Biochemist: The target is the Hypp759 protein from Branchiostoma: MCVLKKNNFDSVLKVEIVDSRGQTVRCRKSLLYGQSEFFREKFAKQAIQTEEKTVVTLGEGIRAEDLRSLLEMLKKGRVSSDISKVFRVASVAKKLRFQTALALCRERVLLELGENNCASIARTAHLLNLPDLENAALEFAPNNVNWK

The starting minibinder is: MSRKAKKVLEIAEEEGFEPKDNLDAEAVREIFRILVKRFTGEEVDLSEELYKKMASSADSIDEILQGLIYILELFLKQNYPKGYEEYMKVINQ

Structural biologist: Every structure and binding outcome here is a computed prediction, and none has been measured.

Biochemist: What does E49I do, in the binder's third helix?

Structural biologist: It is predicted to be deleterious. Isoleucine lies against the target's F9, as glutamate does, so that contact doesn't explain the setback. Farther away, the mutant gains some contacts but loses others, including the hydrogen bond from binder Y70 to the target's V12 backbone.

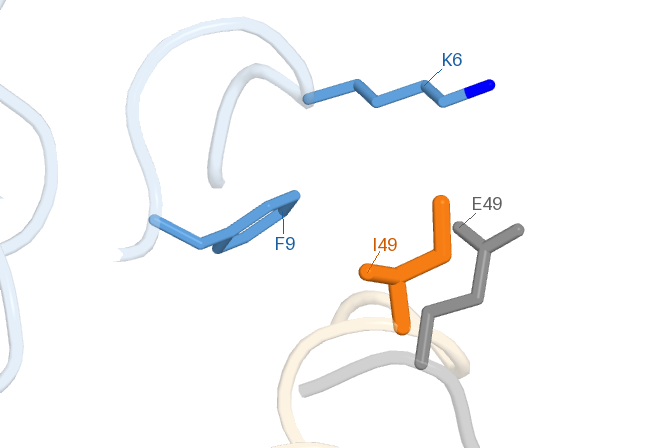
E49I near target K6 and F9, with the old side chain in gray, the new one in orange and target residues in blue. In every panel, a dashed line is a polar contact in that particular model; the text follows the consensus of the predictions, so the two can differ.

Biochemist: How about D45S, in the loop before that helix?

Structural biologist: That replacement is predicted to be neutral, so aspartate stays. Either residue forms backbone-to-backbone hydrogen bonds with the target's M1 and V3. Those bonds need no particular side chain, which probably explains the tolerance.

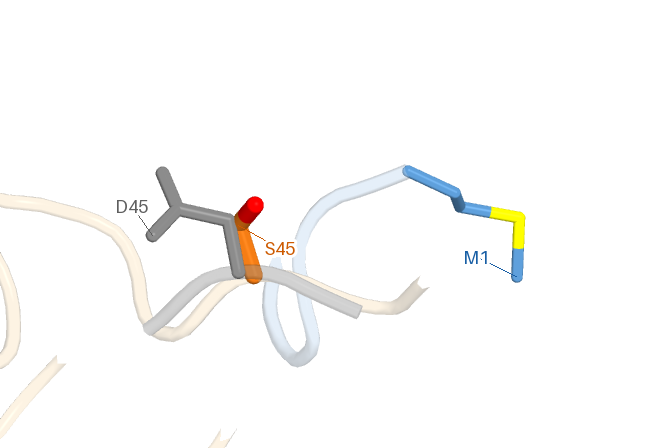
D45S beside target M1.

Biochemist: And S47N, in the same loop?

Structural biologist: The prediction is neutral, and it isn't adopted. Serine rests against the target's C2, whereas asparagine meets its F9. Binder K53 meanwhile lets go of F9, so contacts seem to be traded with no net gain.

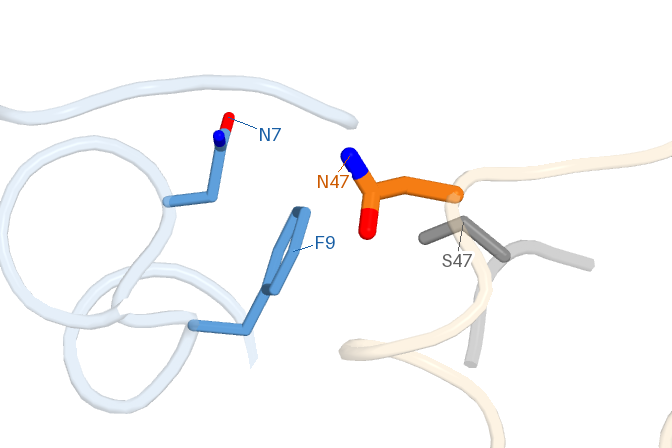
S47N near target N7 and F9, with the old binder laid onto the new pose.

Biochemist: What happens with Y70L, in the fourth helix?

Structural biologist: It is predicted to be strongly deleterious. The tyrosine hydrogen-bonds to the target's V12 backbone and nestles against its K29, S30 and Y33. With leucine, no reliable binding arrangement emerges. Leucine is hydrophobic but has neither ring nor hydroxyl, and either omission could matter.

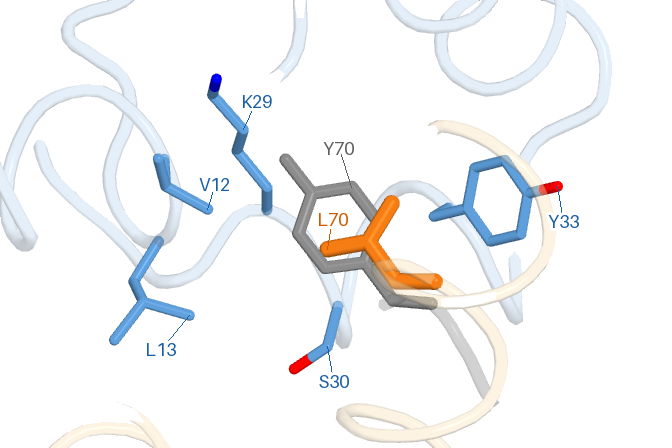
Y70L among target V12, L13, K29, S30 and Y33.

Biochemist: What about Q66G, a turn earlier?

Structural biologist: This mutant is predicted to be severely deleterious, with no dependable placement on the target. Glutamine hydrogen-bonds to target R28 and leans on target L31. Glycine has no side chain for either job, but its flexibility also tends to weaken helices, so the damage may lie in the binder's fold.

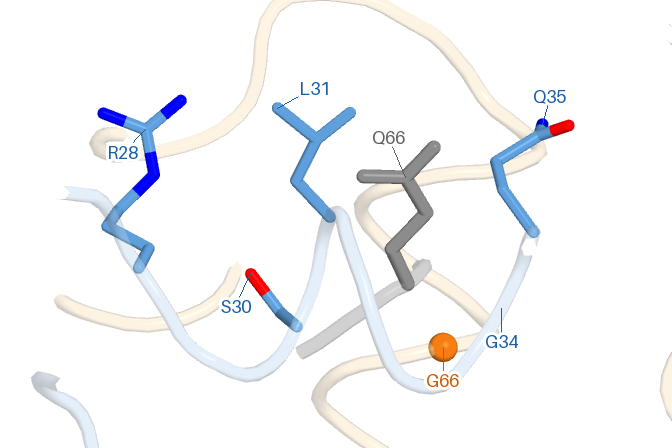
Q66G near target R28, S30 and L31.

Biochemist: How does L74Q fare, farther along that helix?

Structural biologist: The predicted effect is highly deleterious. Leucine sits against the target's A44 and I48, both nonpolar, while the mutant cannot be positioned with confidence. A polar amide probably gives up favorable contacts with water and gets little back from this patch.

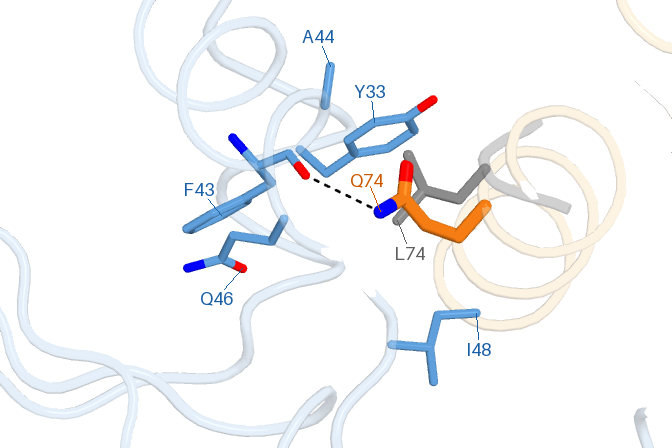
L74Q beside target Y33, F43, A44 and I48.

Biochemist: What does L50I do, in the third helix?

Structural biologist: It is predicted to be deleterious. Leucine fits against the target's L4, F9 and L13. In the mutant the binder shifts, and isoleucine meets target Q49 instead. The two side chains are isomers, so shape is the likely issue: isoleucine branches nearer the backbone and may not fit the same hydrophobic cluster.

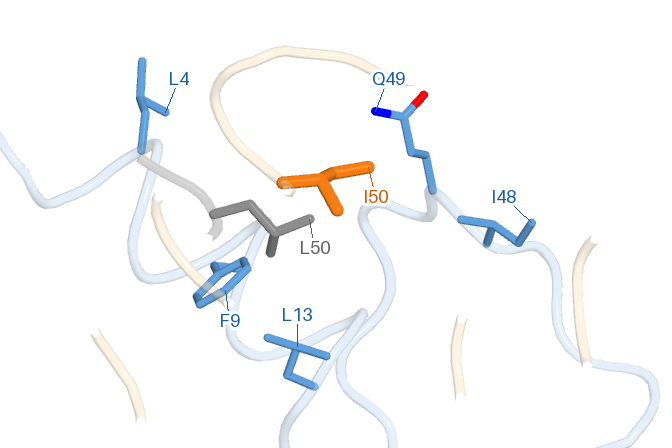
L50I with target L4, F9, L13 and Q49.

Biochemist: And the loop replacement E43F?

Structural biologist: Deleterious, according to the prediction. Glutamate only grazes the target's M1, and phenylalanine does no more. Binder Q66 loses its hold on target R28 and L31, but nothing local explains the result. The hydrophobic ring may simply be left facing water.

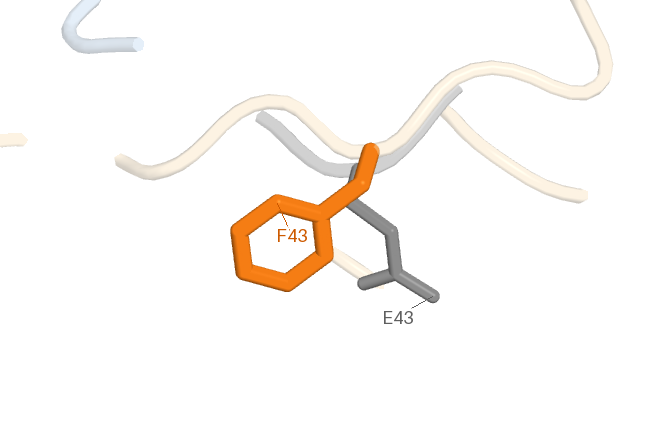
E43F, with no target residue close enough to be drawn.

Biochemist: Returning to binder position 49, what about E49S?

Structural biologist: It is predicted to be deleterious. The short serine only brushes target F9, which glutamate lies against, and binder Y70 loses its hydrogen bond to target V12. Reach alone can't be the answer, since isoleucine keeps the F9 contact and also suffers. Both are poorer helix formers than glutamate, which may contribute.

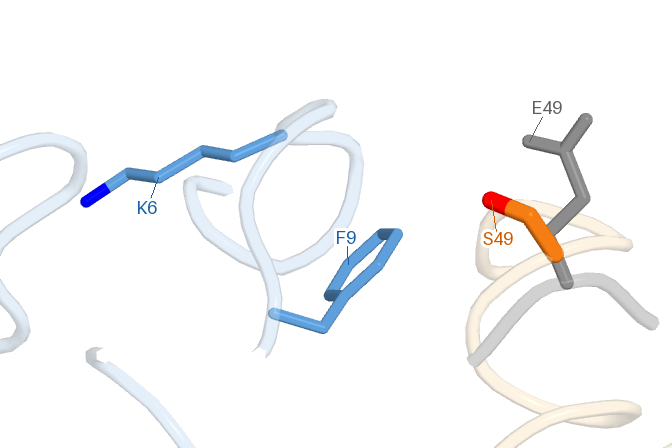
E49S near target K6 and F9.

Biochemist: What if the charge is kept, with E49D?

Structural biologist: That is predicted to be strongly deleterious. Aspartate gives up target F9 and finds no stable partner. Binder L50 also leaves target L13, and binder K53 loses its salt bridge to target D10. Charge is evidently not enough, and glutamate's length and helical preference may matter together.

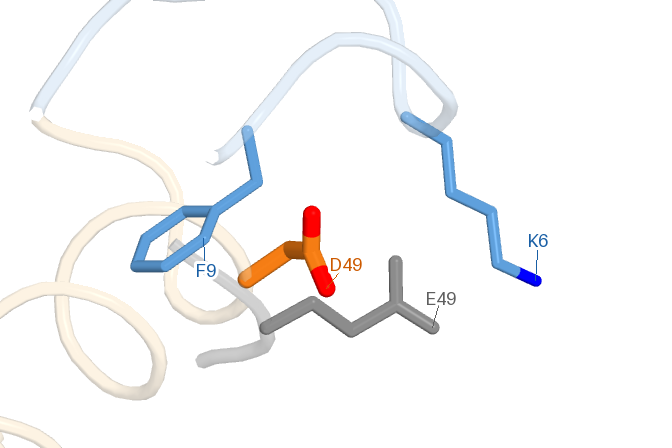
E49D near target K6 and F9.

Biochemist: How does F75M turn out, in the fourth helix?

Structural biologist: The prediction is sharply deleterious. Phenylalanine lightly touches the target's M1, V3 and I48, and methionine actually sits more closely against V3, so the contacts give little explanation. The rigid ring may support the binder's own packing in a way a flexible chain cannot.

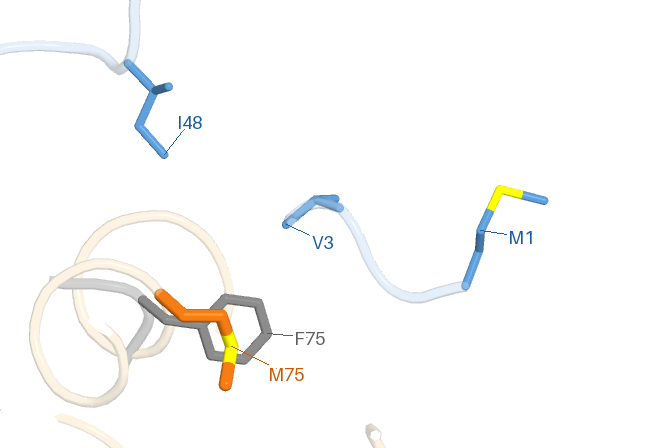
F75M near target M1, V3 and I48.

Biochemist: And Y70Q?

Structural biologist: It is predicted to be severely deleterious, leaving the binder's placement uncertain. Glutamine can form hydrogen bonds, but it lacks tyrosine's reach and broad face for the target's V12, K29, S30 and Y33. Together with leucine, it suggests that neither polarity nor hydrophobicity alone suffices here.

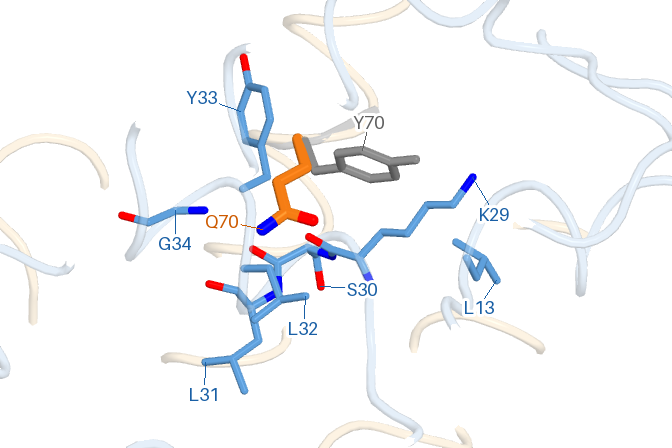
Y70Q near target K29, S30 and Y33, with the mutant laid onto the earlier design's pose.

Biochemist: What does the charge reversal E63R do, in the same helix?

Structural biologist: A large deleterious effect is predicted. Glutamate lies against the target's R28 and forms a salt bridge with it, while the mutant yields no trustworthy complex. Arginine would put one positive charge opposite another, probably turning attraction into repulsion.

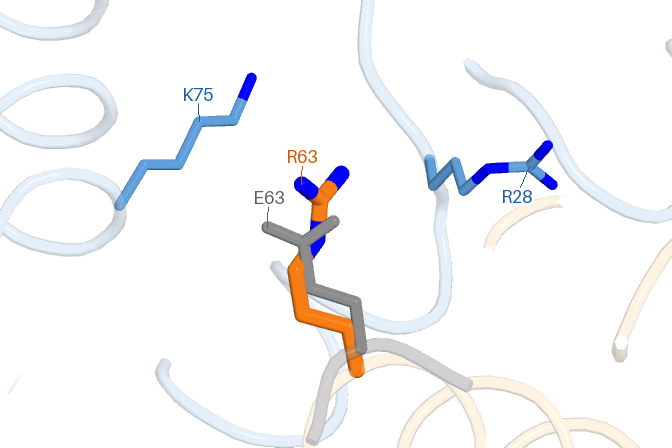
E63R with target R28 and K75.

Biochemist: Back in the loop, how about E43M?

Structural biologist: This replacement is predicted to be deleterious. Like glutamate, methionine hardly reaches the target's M1, and binder Q66 slips off target L31. The contacts offer no clear cause. As with phenylalanine, a hydrophobic side chain may be a poor trade for a charged one at the interface's edge.

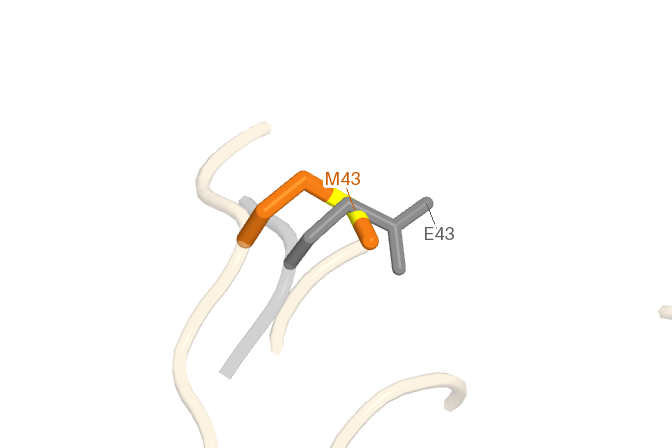
E43M, with no target residue near enough to be drawn.

Biochemist: What about I71V, in the fourth helix?

Structural biologist: It is predicted to be highly deleterious. Isoleucine makes only glancing contact with the target's V12, L13 and I48, yet with valine no convincing bound arrangement appears. Such light contacts hardly account for that. Removing a carbon may leave a gap where the binder's core meets the target.

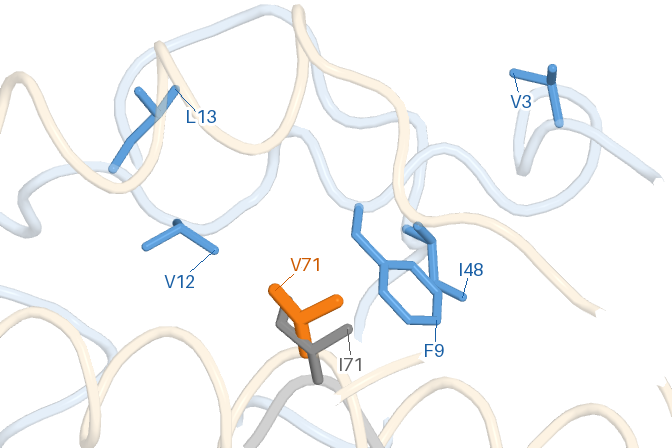
I71V among target V12, L13 and I48.

Biochemist: And L46N, in the loop before the third helix?

Structural biologist: That is predicted to be beneficial, and the mutant becomes the working design. Leucine just skims target V3, whereas asparagine rests against target L4 and hydrogen-bonds to its backbone. The amide plausibly extends the pairing that binder D45 makes next door. Binder L74 also gains target Y33 and F43. Binder Q66 loses target R28 and L31, so those contacts appear dispensable.

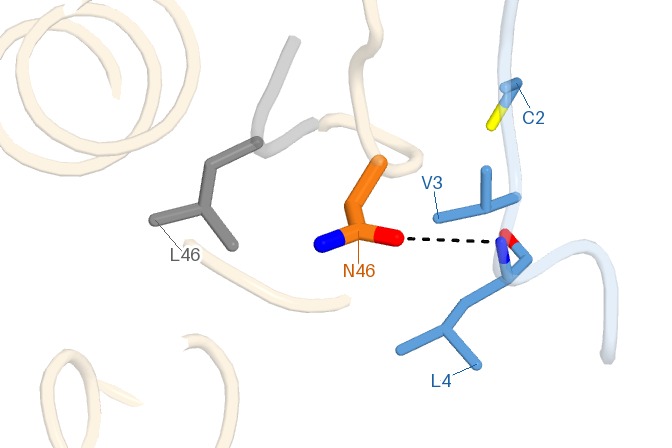
L46N beside target C2, V3 and L4.

Biochemist: On that background, what does S57E do, in the third helix?

Structural biologist: It is predicted to be neutral, so serine stays. In the working design, serine is only marginally in touch with target R28. Glutamate forms a salt bridge with target K14 but also comes near the negatively charged target D10. The attraction and repulsion may cancel.

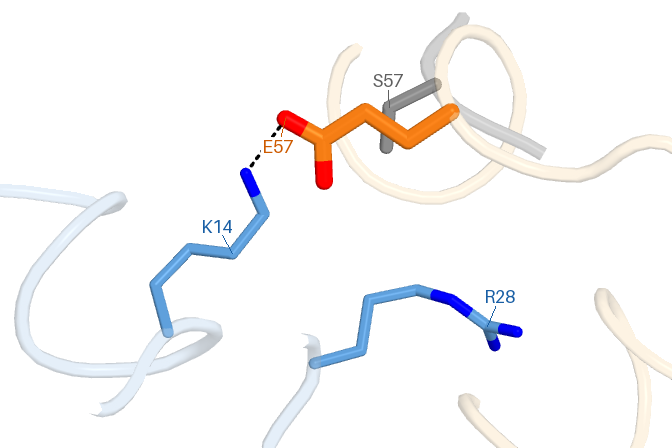
S57E with target K14 and R28.

Biochemist: What about S2D, near the binder's amino terminus?

Structural biologist: The prediction is beneficial, and it joins L46N in the working design. Neither serine nor aspartate makes lasting contact with the target. Binder Q78 gains packing against target I48, but the contacts don't reveal why. Aspartate can stabilize the start of a helix, though that is only a guess here.

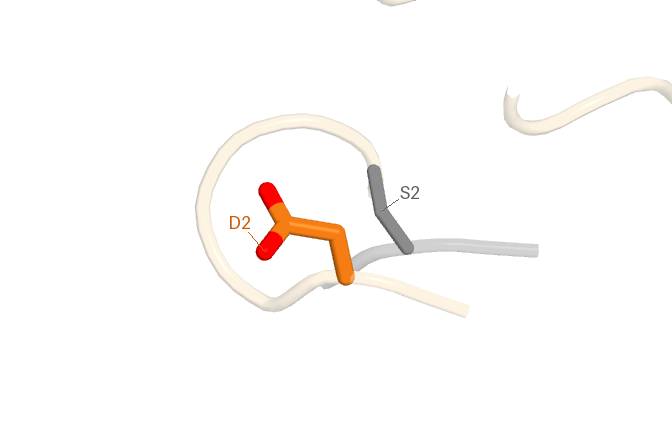
S2D, with no target residue within drawing distance.

Biochemist: Which design comes out best overall?

Structural biologist: The S2D/L46N mutant, which has a confidently modelled interface and is predicted to bind far better than the starting design. Its sequence is: MDRKAKKVLEIAEEEGFEPKDNLDAEAVREIFRILVKRFTGEEVDNSEELYKKMASSADSIDEILQGLIYILELFLKQNYPKGYEEYMKVINQ

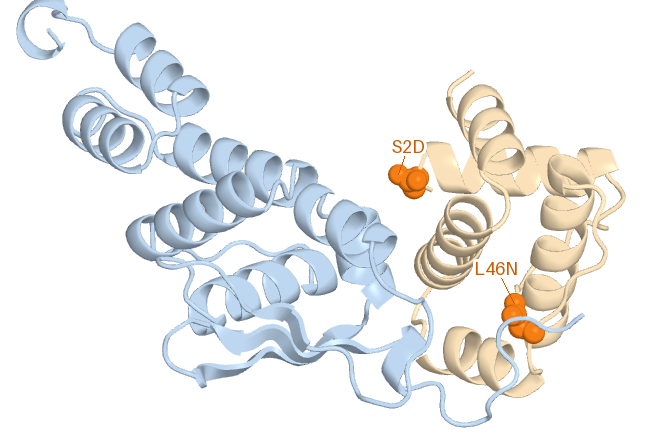
The final complex, with the target in pale blue, the binder in pale orange and the S2D/L46N side chains as orange spheres.

Biochemist: So what does this target want from a binder?

Structural biologist: The predictions favor a loop that pairs with the target's amino-terminal backbone. Binder position 45 bonds to target M1 and V3 through its main chain and accepts aspartate or serine, while asparagine at 46 adds a hydrogen bond to target L4. In the third helix, they favor glutamate at 49 against target F9, and leucine at 50 against target F9 and L13.

Along the fourth helix, they favor an acid at 63 facing target R28, and tyrosine at 70, bonding to the target's V12 backbone and lying against its K29, S30 and Y33. Leucine at 74 suits the patch formed by target Y33, F43, A44 and I48. Isoleucine at 71 and phenylalanine at 75 are worth keeping despite their modest contacts, and aspartate is favored at 2, away from the interface.

They argue against a positive charge at binder position 63, glycine at 66, a polar amide at 74 and hydrophobic replacements at 43. Even conservative changes such as E49D, L50I and I71V are predicted to be deleterious, so matching a side chain's shape appears as important as matching its chemistry.